Reshaping a minibinder against a Porphyromonas head fiber protein

One leucine sits at the heart of this site on the head fiber protein from Porphyromonas, with side chains from two binder helices gathered around it. The target sequence may be a single domain of the protein, and the minibinder has 64 residues. Every structure here, and every gain, loss or lack of effect, is computed rather than measured.

Target sequence: MMKITYNKDTAQGAKEIWREDTVRVDSGGYNLDTTGLTDGSTVDKGTPLVVDFEKRTAKVAKGADESKTNRLLYAGVKVESGATITAVNAADEVRAEIIPLSDAVVKALQANGRFLFLKNPASV

Starting binder: SEEDEEDDPEWKLYKRQLTEQARKYPQIGRNILRRLKAGGRKSKRMRRRIRFLERLLKEMAAAA

Structure prediction before any mutation:
Amino acid sequence: MMKITYNKDTAQGAKEIWREDTVRVDSGGYNLDTTGLTDGSTVDKGTPLVVDFEKRTAKVAKGADESKTNRLLYAGVKVESGATITAVNAADEVRAEIIPLSDAVVKALQANGRFLFLKNPASV
Amino acid sequence: SEEDEEDDPEWKLYKRQLTEQARKYPQIGRNILRRLKAGGRKSKRMRRRIRFLERLLKEMAAAA
Repeated sequence: MMKITYNKDTAQGAKEIWREDTVRVDSGGYNLDTTGLTDGSTVDKGTPLVVDFEKRTAKVAKGADESKTNRLLYAGVKVESGATITAVNAADEVRAEIIPLSDAVVKALQANGRFLFLKNPASV
Repeated sequence: SEEDEEDDPEWKLYKRQLTEQARKYPQIGRNILRRLKAGGRKSKRMRRRIRFLERLLKEMAAAA
């Protein structure tokens, strides 16, 4: 029987979005707030999140909520009732050019003080 | 390679960008240093980052 490799070729680019040995995640998961998300769709690794620590919920940071970003999604999840997520609370070498993060998201995470962004120079 | 990493373009870029961000948001540098020190065994790469950050933060504090 052939060995099943979980989208290894597709996921390899996503693994380079930050330096994994610097990544820290919150203890425990959060319930994904699916309001406004399409059921059955995927929320990708690195998606900005607004986590409510008291309710233990996470919503995708969109529009005006982007400035409230306090976490990034550690691993992709399927949008469905009961979905839970793992939230990144610190990372180095976050590659904004690989994940399209808005200026508002980047600023919020820099002000958080736990994220270092690596920006490729236009020329060397 | 285990050669002199000071000529490594990735290292030079990392230092420049870390410095720029830590000067604007000092907690970035402090938090990275704390995370690097909190772990167990330190690789050569981690130790050089620790040394750089300690120097950077000391210089920033002395600028008072």

That leucine is target L116. Binder Y14, L18 and Q21 reach it from helix 1, and I28 and I32 from helix 2, while helix 3 faces the target's charged R19 and E93. Each round makes replacements in the template, meaning the best design so far.

Round 1. What happens with Q17W in binder helix 1 and R45A in helix 3?

Prediction: The variant ranks far worse and has no reliable pose. Binder Q17 lies against target L118 and hydrogen bonds to the K119 backbone, an arrangement that bulky tryptophan may not fit. Removing the charge of binder R45 near target R19 does not rescue the pair.

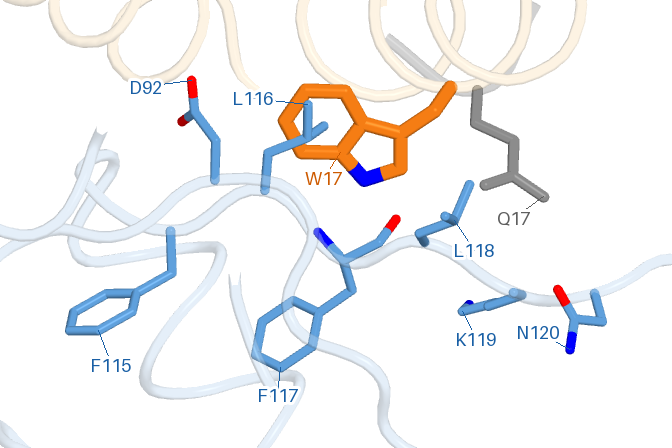
Q17W overlaid on the earlier pose near target L118 and K119, with the old side chain gray, the new one orange and target residues blue. Throughout, dashed lines are the polar contacts of just the one model drawn; only those that persist from model to model count as bonds in the text.

Round 2. How does the binder fare with L18W in helix 1 and Y25E in the following loop?

Prediction: It comes out far behind, and its placement is uncertain. In the template, L18 touches target L116, and Y25 rests on target Q110 and A111. Tryptophan may crowd the central leucine, while glutamate offers a charge where there was a broad ring.

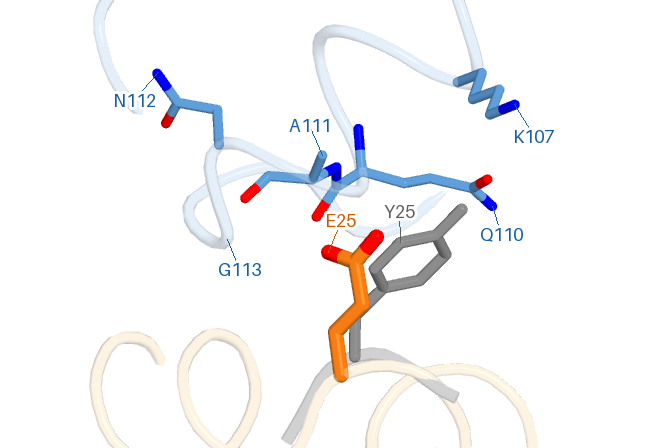
Y25E overlaid on the earlier pose, beside target Q110 and A111.

Round 3. What follows from Q17N in binder helix 1 and R45M in helix 3?

Prediction: Predicted affinity is higher, and this becomes the template. The shorter amide of N17 keeps both the contact with target L118 and the bond to the K119 backbone. M45 lies against target R19, where arginine had brought two positive charges together. Relief of that repulsion is a plausible cause, though neither replacement is tested alone. Binder L13 loses touch with target P121.

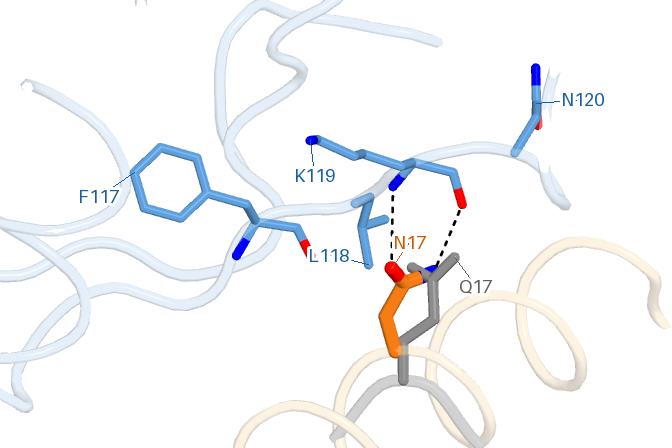
Q17N beside target L118 and K119.

Round 4. What do two aspartates do, E10D in binder helix 1 and N31D in helix 2?

Prediction: They give a far poorer predicted binder with no dependable pose. Template E10 forms a salt bridge with target R95, though it is also near the like charge of target E93, and a shorter acid may not reach its partner. Binder N31 bonds to the target G113 backbone, and aspartate lacks the amide hydrogen it probably donates.

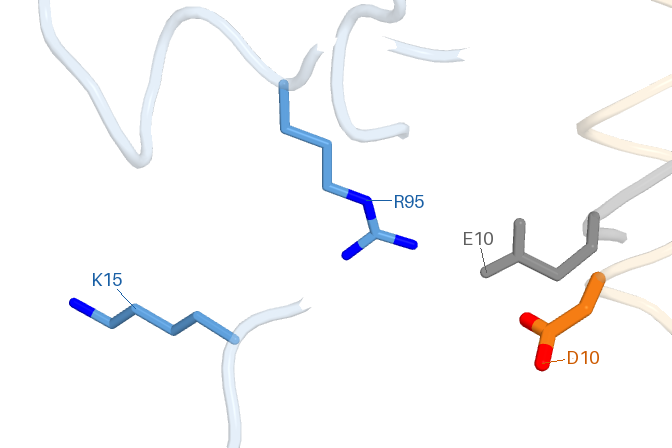
E10D with target K15 and R95.

Round 5. Where do I28D and I32L, both in binder helix 2, leave the design?

Prediction: It ranks far worse, without a settled position on the target. Both template isoleucines touch target L116, with I28 also meeting target Q110 and G113, and I32 meeting target D92. Burying an aspartate there is probably costly, although leucine's different branching could contribute.

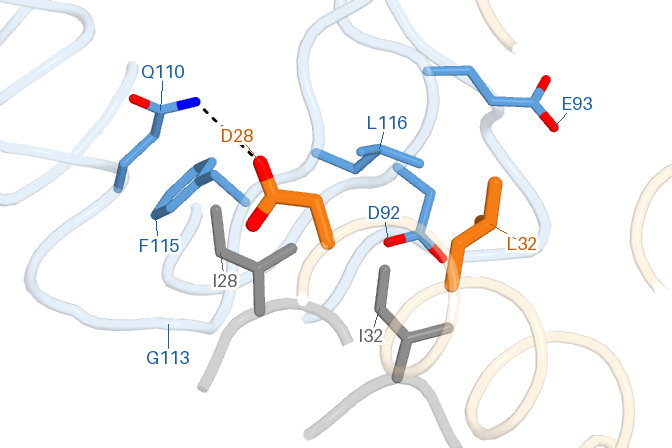
I28D and I32L among target D92, Q110, G113 and L116.

Round 6. What is the effect of R16E in binder helix 1 with Y25N in the loop?

Prediction: The pair is far inferior by the score. Binder R16 leans on target P121, whereas E16 finds no lasting partner. N25 bonds to the target Q110 backbone but gives up tyrosine's packing against Q110 and A111, which suggests that the new bond cannot repay the lost surface. Binder R35 no longer sits near the like charge of target R24, but that is not enough either.

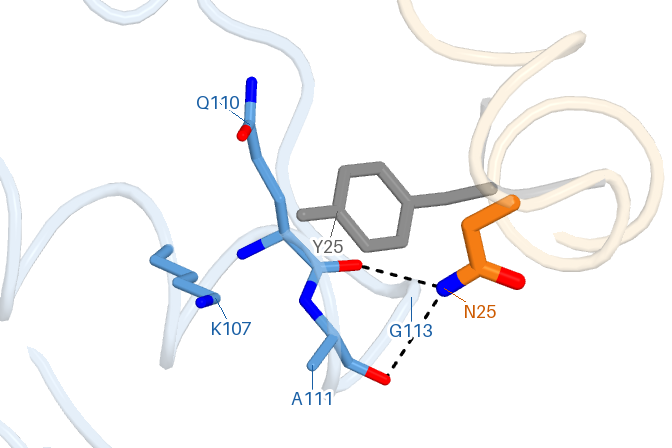
Y25N beside target Q110 and A111.

Round 7. How do the neighboring replacements R16Q and N17I in binder helix 1 turn out?

Prediction: Predicted affinity is far lower, and the complex cannot be modelled with confidence. An isoleucine side chain cannot make the hydrogen bond that N17 offers the target K119 backbone. Glutamine may also fit target P121 less well than arginine does.

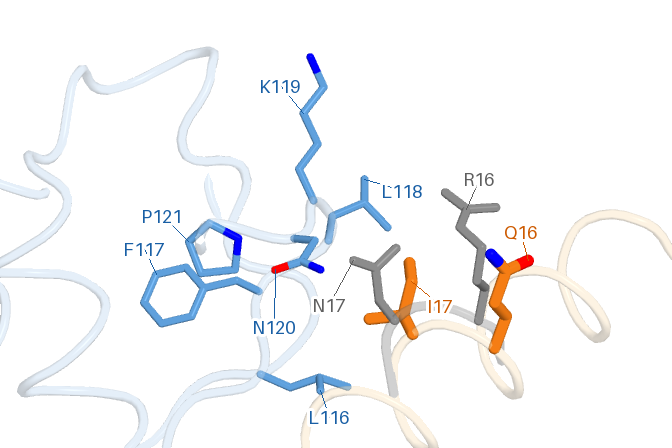
N17I and R16Q near target L118, K119 and P121.

Round 8. What about N17K in binder helix 1 and I32H in helix 2?

Prediction: This variant falls far behind. K17 still touches target L118 but loses the bond to the K119 backbone. H32 keeps the contacts with target D92 and L116 and adds a hydrogen bond to D92. Meanwhile binder Y14 leaves target E93 and L116, and binder E10 loses its salt bridge, suggesting that helix 1 is less well seated.

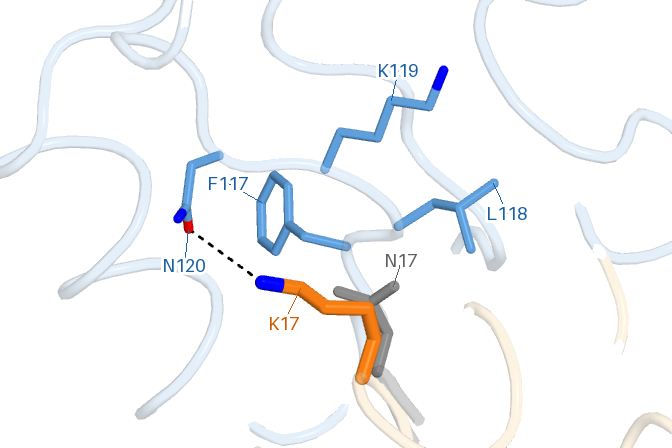
N17K beside target L118 and K119.

Round 9. How does the binder respond to N17G in helix 1 and I28V in helix 2?

Prediction: It ranks far worse, and no trustworthy pose emerges. Glycine removes the side chain that meets target L118 and K119, and it tends to destabilize helices. Valine is shorter than isoleucine and may leave a gap beside target L116.

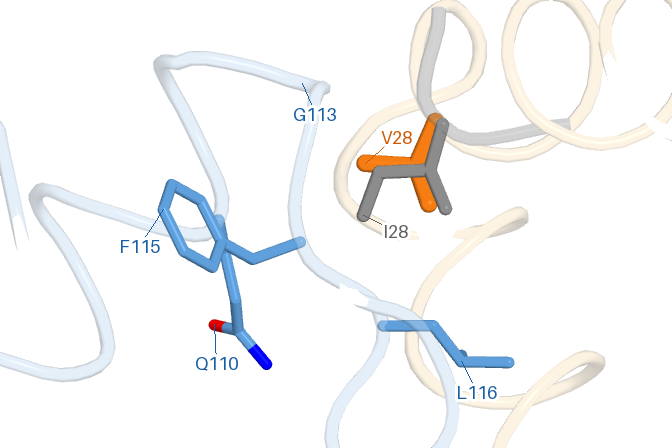
I28V among target Q110, G113 and L116.

Round 10. What comes of R16L in binder helix 1 and R49D in helix 3?

Prediction: The result is a poorer predicted binder. Template R49 forms a salt bridge with target E93 despite lying near target R19, and R16 touches target P121. Neither new residue holds a contact, and binder M45 loses target R19. Aspartate might seem a match for that arginine, but it may be too short or be repelled by target E93.

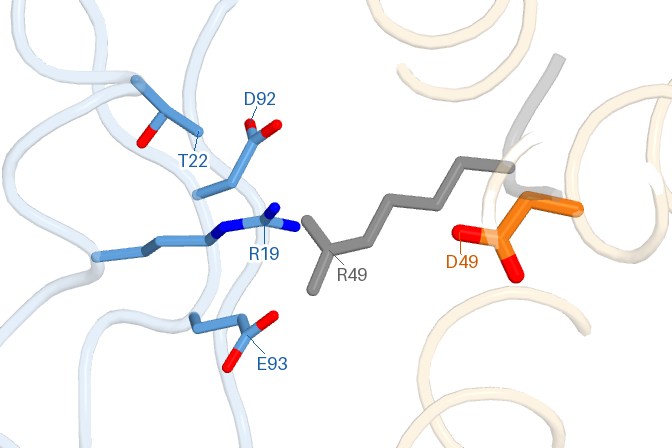
R49D with target R19, D92 and E93.

Round 11. What do two methionines do, Q21M in binder helix 1 and Q27M in helix 2?

Prediction: The design is far inferior by the score and cannot be placed reliably. Binder Q21 lies against target L116 and F117 and hydrogen bonds to Q110 and the F117 backbone. Methionine has similar reach but no amide. Since binder Q27 only grazes target G113, Q21M is the likelier cause.

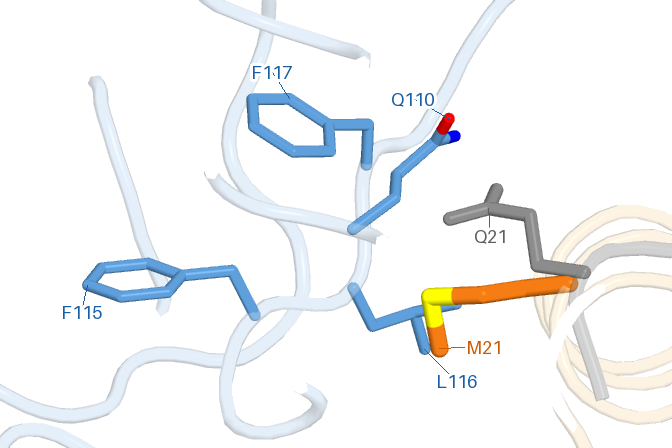
Q21M overlaid on the earlier pose, near target Q110, L116 and F117.

Round 12. What happens with I32T and G39I, both in binder helix 2?

Prediction: The variant comes out ahead and becomes the template. I39 reaches target T22, where glycine had no stable contact, while the smaller T32 only brushes target D92 and L116. Binder Y14 gains packing and a hydrogen bond with target D92, and binder N31 settles against target G113. The salt bridges from binder E10 to target R95 and binder R35 to target D92 disappear. The new contacts may outweigh these losses, but the credit belongs to the pair.

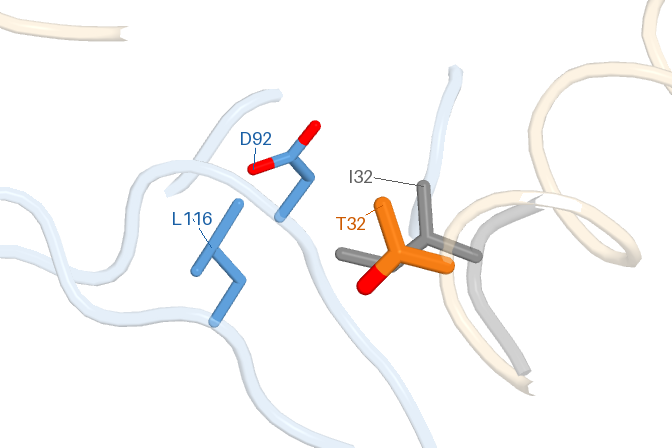
I32T beside target D92 and L116.

Round 13. How do Y14L in binder helix 1 and M45Q in helix 3 fare?

Prediction: Computed affinity is far lower, with the pose left in doubt. Template Y14 touches target D92, E93 and L116, and leucine lacks both its ring and a hydroxyl to bond with D92. Binder M45 now only skims target R19, so the tyrosine is probably the greater loss.

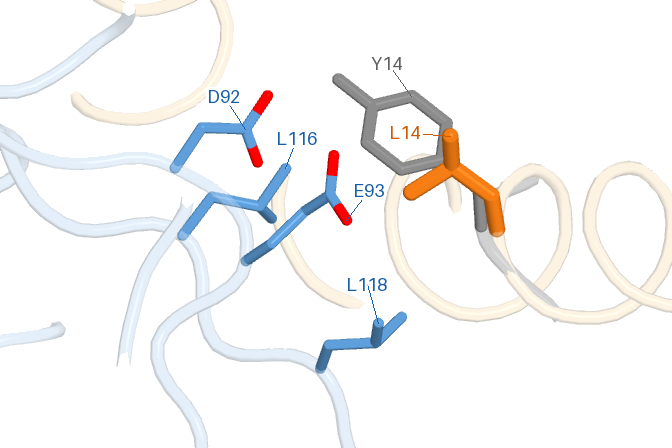
Y14L overlaid on the earlier pose, near target D92, E93 and L116.

Round 14. What results when Q21M in binder helix 1 accompanies R35E in helix 2?

Prediction: The design ranks far worse and finds no convincing pose. Template R35 lies along target T22, A90 and A91 and bonds to the backbone of A91 and R114. Glutamate cannot donate such bonds and would bring negative charge near target D92. The amide of binder Q21 is lost too, so either replacement could be responsible.

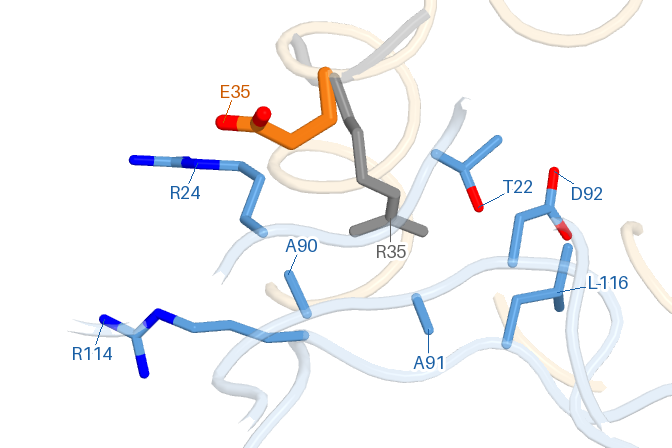
R35E overlaid on the earlier pose, among target T22, A91, D92 and R114.

Round 15. Where do N17M and L18R in binder helix 1 lead?

Prediction: They make a far poorer predicted binder whose position is unresolved. Methionine gives up the amide that bonds to the target K119 backbone. Arginine puts a charge where leucine met target L116, probably a mismatch for that nonpolar surface.

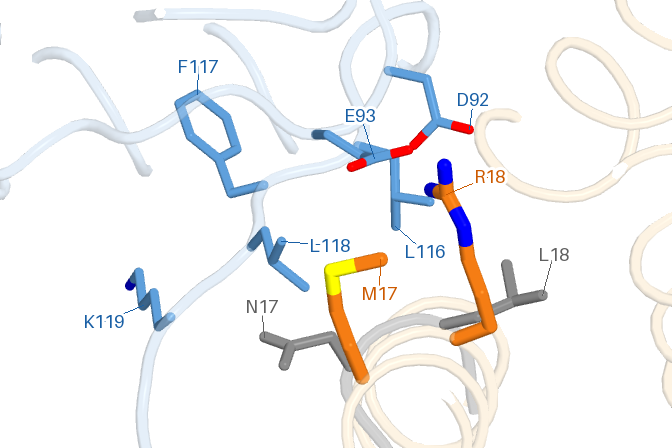
N17M and L18R overlaid on the earlier pose, near target L116, L118 and K119.

Round 16. What is the effect of Y14R in binder helix 1 with I39V in helix 2?

Prediction: The variant comes out far behind. R14 forms a salt bridge with target E93 and touches target L118, but it loses tyrosine's contacts with D92 and L116 and approaches the target's positive R19 and R95. The shorter V39 no longer holds target T22. Binder R49 gains a salt bridge to target D92, so added charge pairs seem unable to offset the losses.

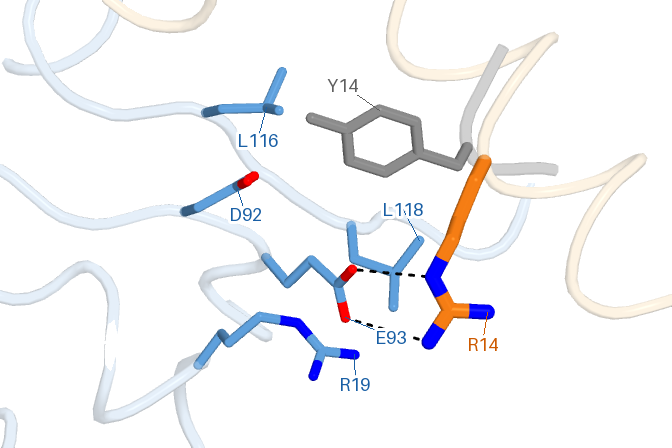
Y14R among target R19, D92, E93 and L118.

The best design is the template from round 12. It carries Q17N, I32T, G39I and R45M, ranks far better than the start, and has a confidently predicted interface.

Final binder: SEEDEEDDPEWKLYKRNLTEQARKYPQIGRNTLRRLKAIGRKSKMMRRRIRFLERLLKEMAAAA

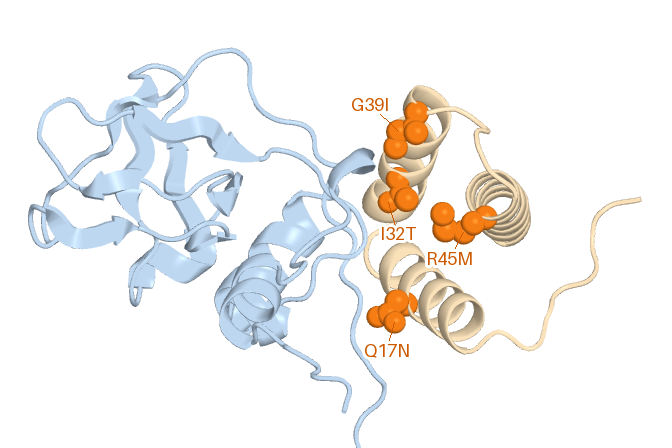
The whole final complex, with the target pale blue, the binder pale orange and the side chains that differ from the start as orange spheres.

Because replacements come in pairs, the needs of single positions remain inferences. The predictions favor nonpolar cover for target L116 from binder L18 and I28, flanked by aromatic Y14 and Y25, with Y14 also bonding to target D92. They favor hydrogen bonds to the target backbone, through amides at binder positions 17, 21 and 31 and arginine at 35. At the edges, they favor binder R16 on target P121, R49 paired with target E93, uncharged methionine at 45 near target R19, and a small threonine at 32 together with an isoleucine at 39 that reaches target T22. They disfavor new charges beside the central leucine, the loss of those backbone bonds, and trading a tyrosine's broad contact for an isolated hydrogen bond or salt bridge.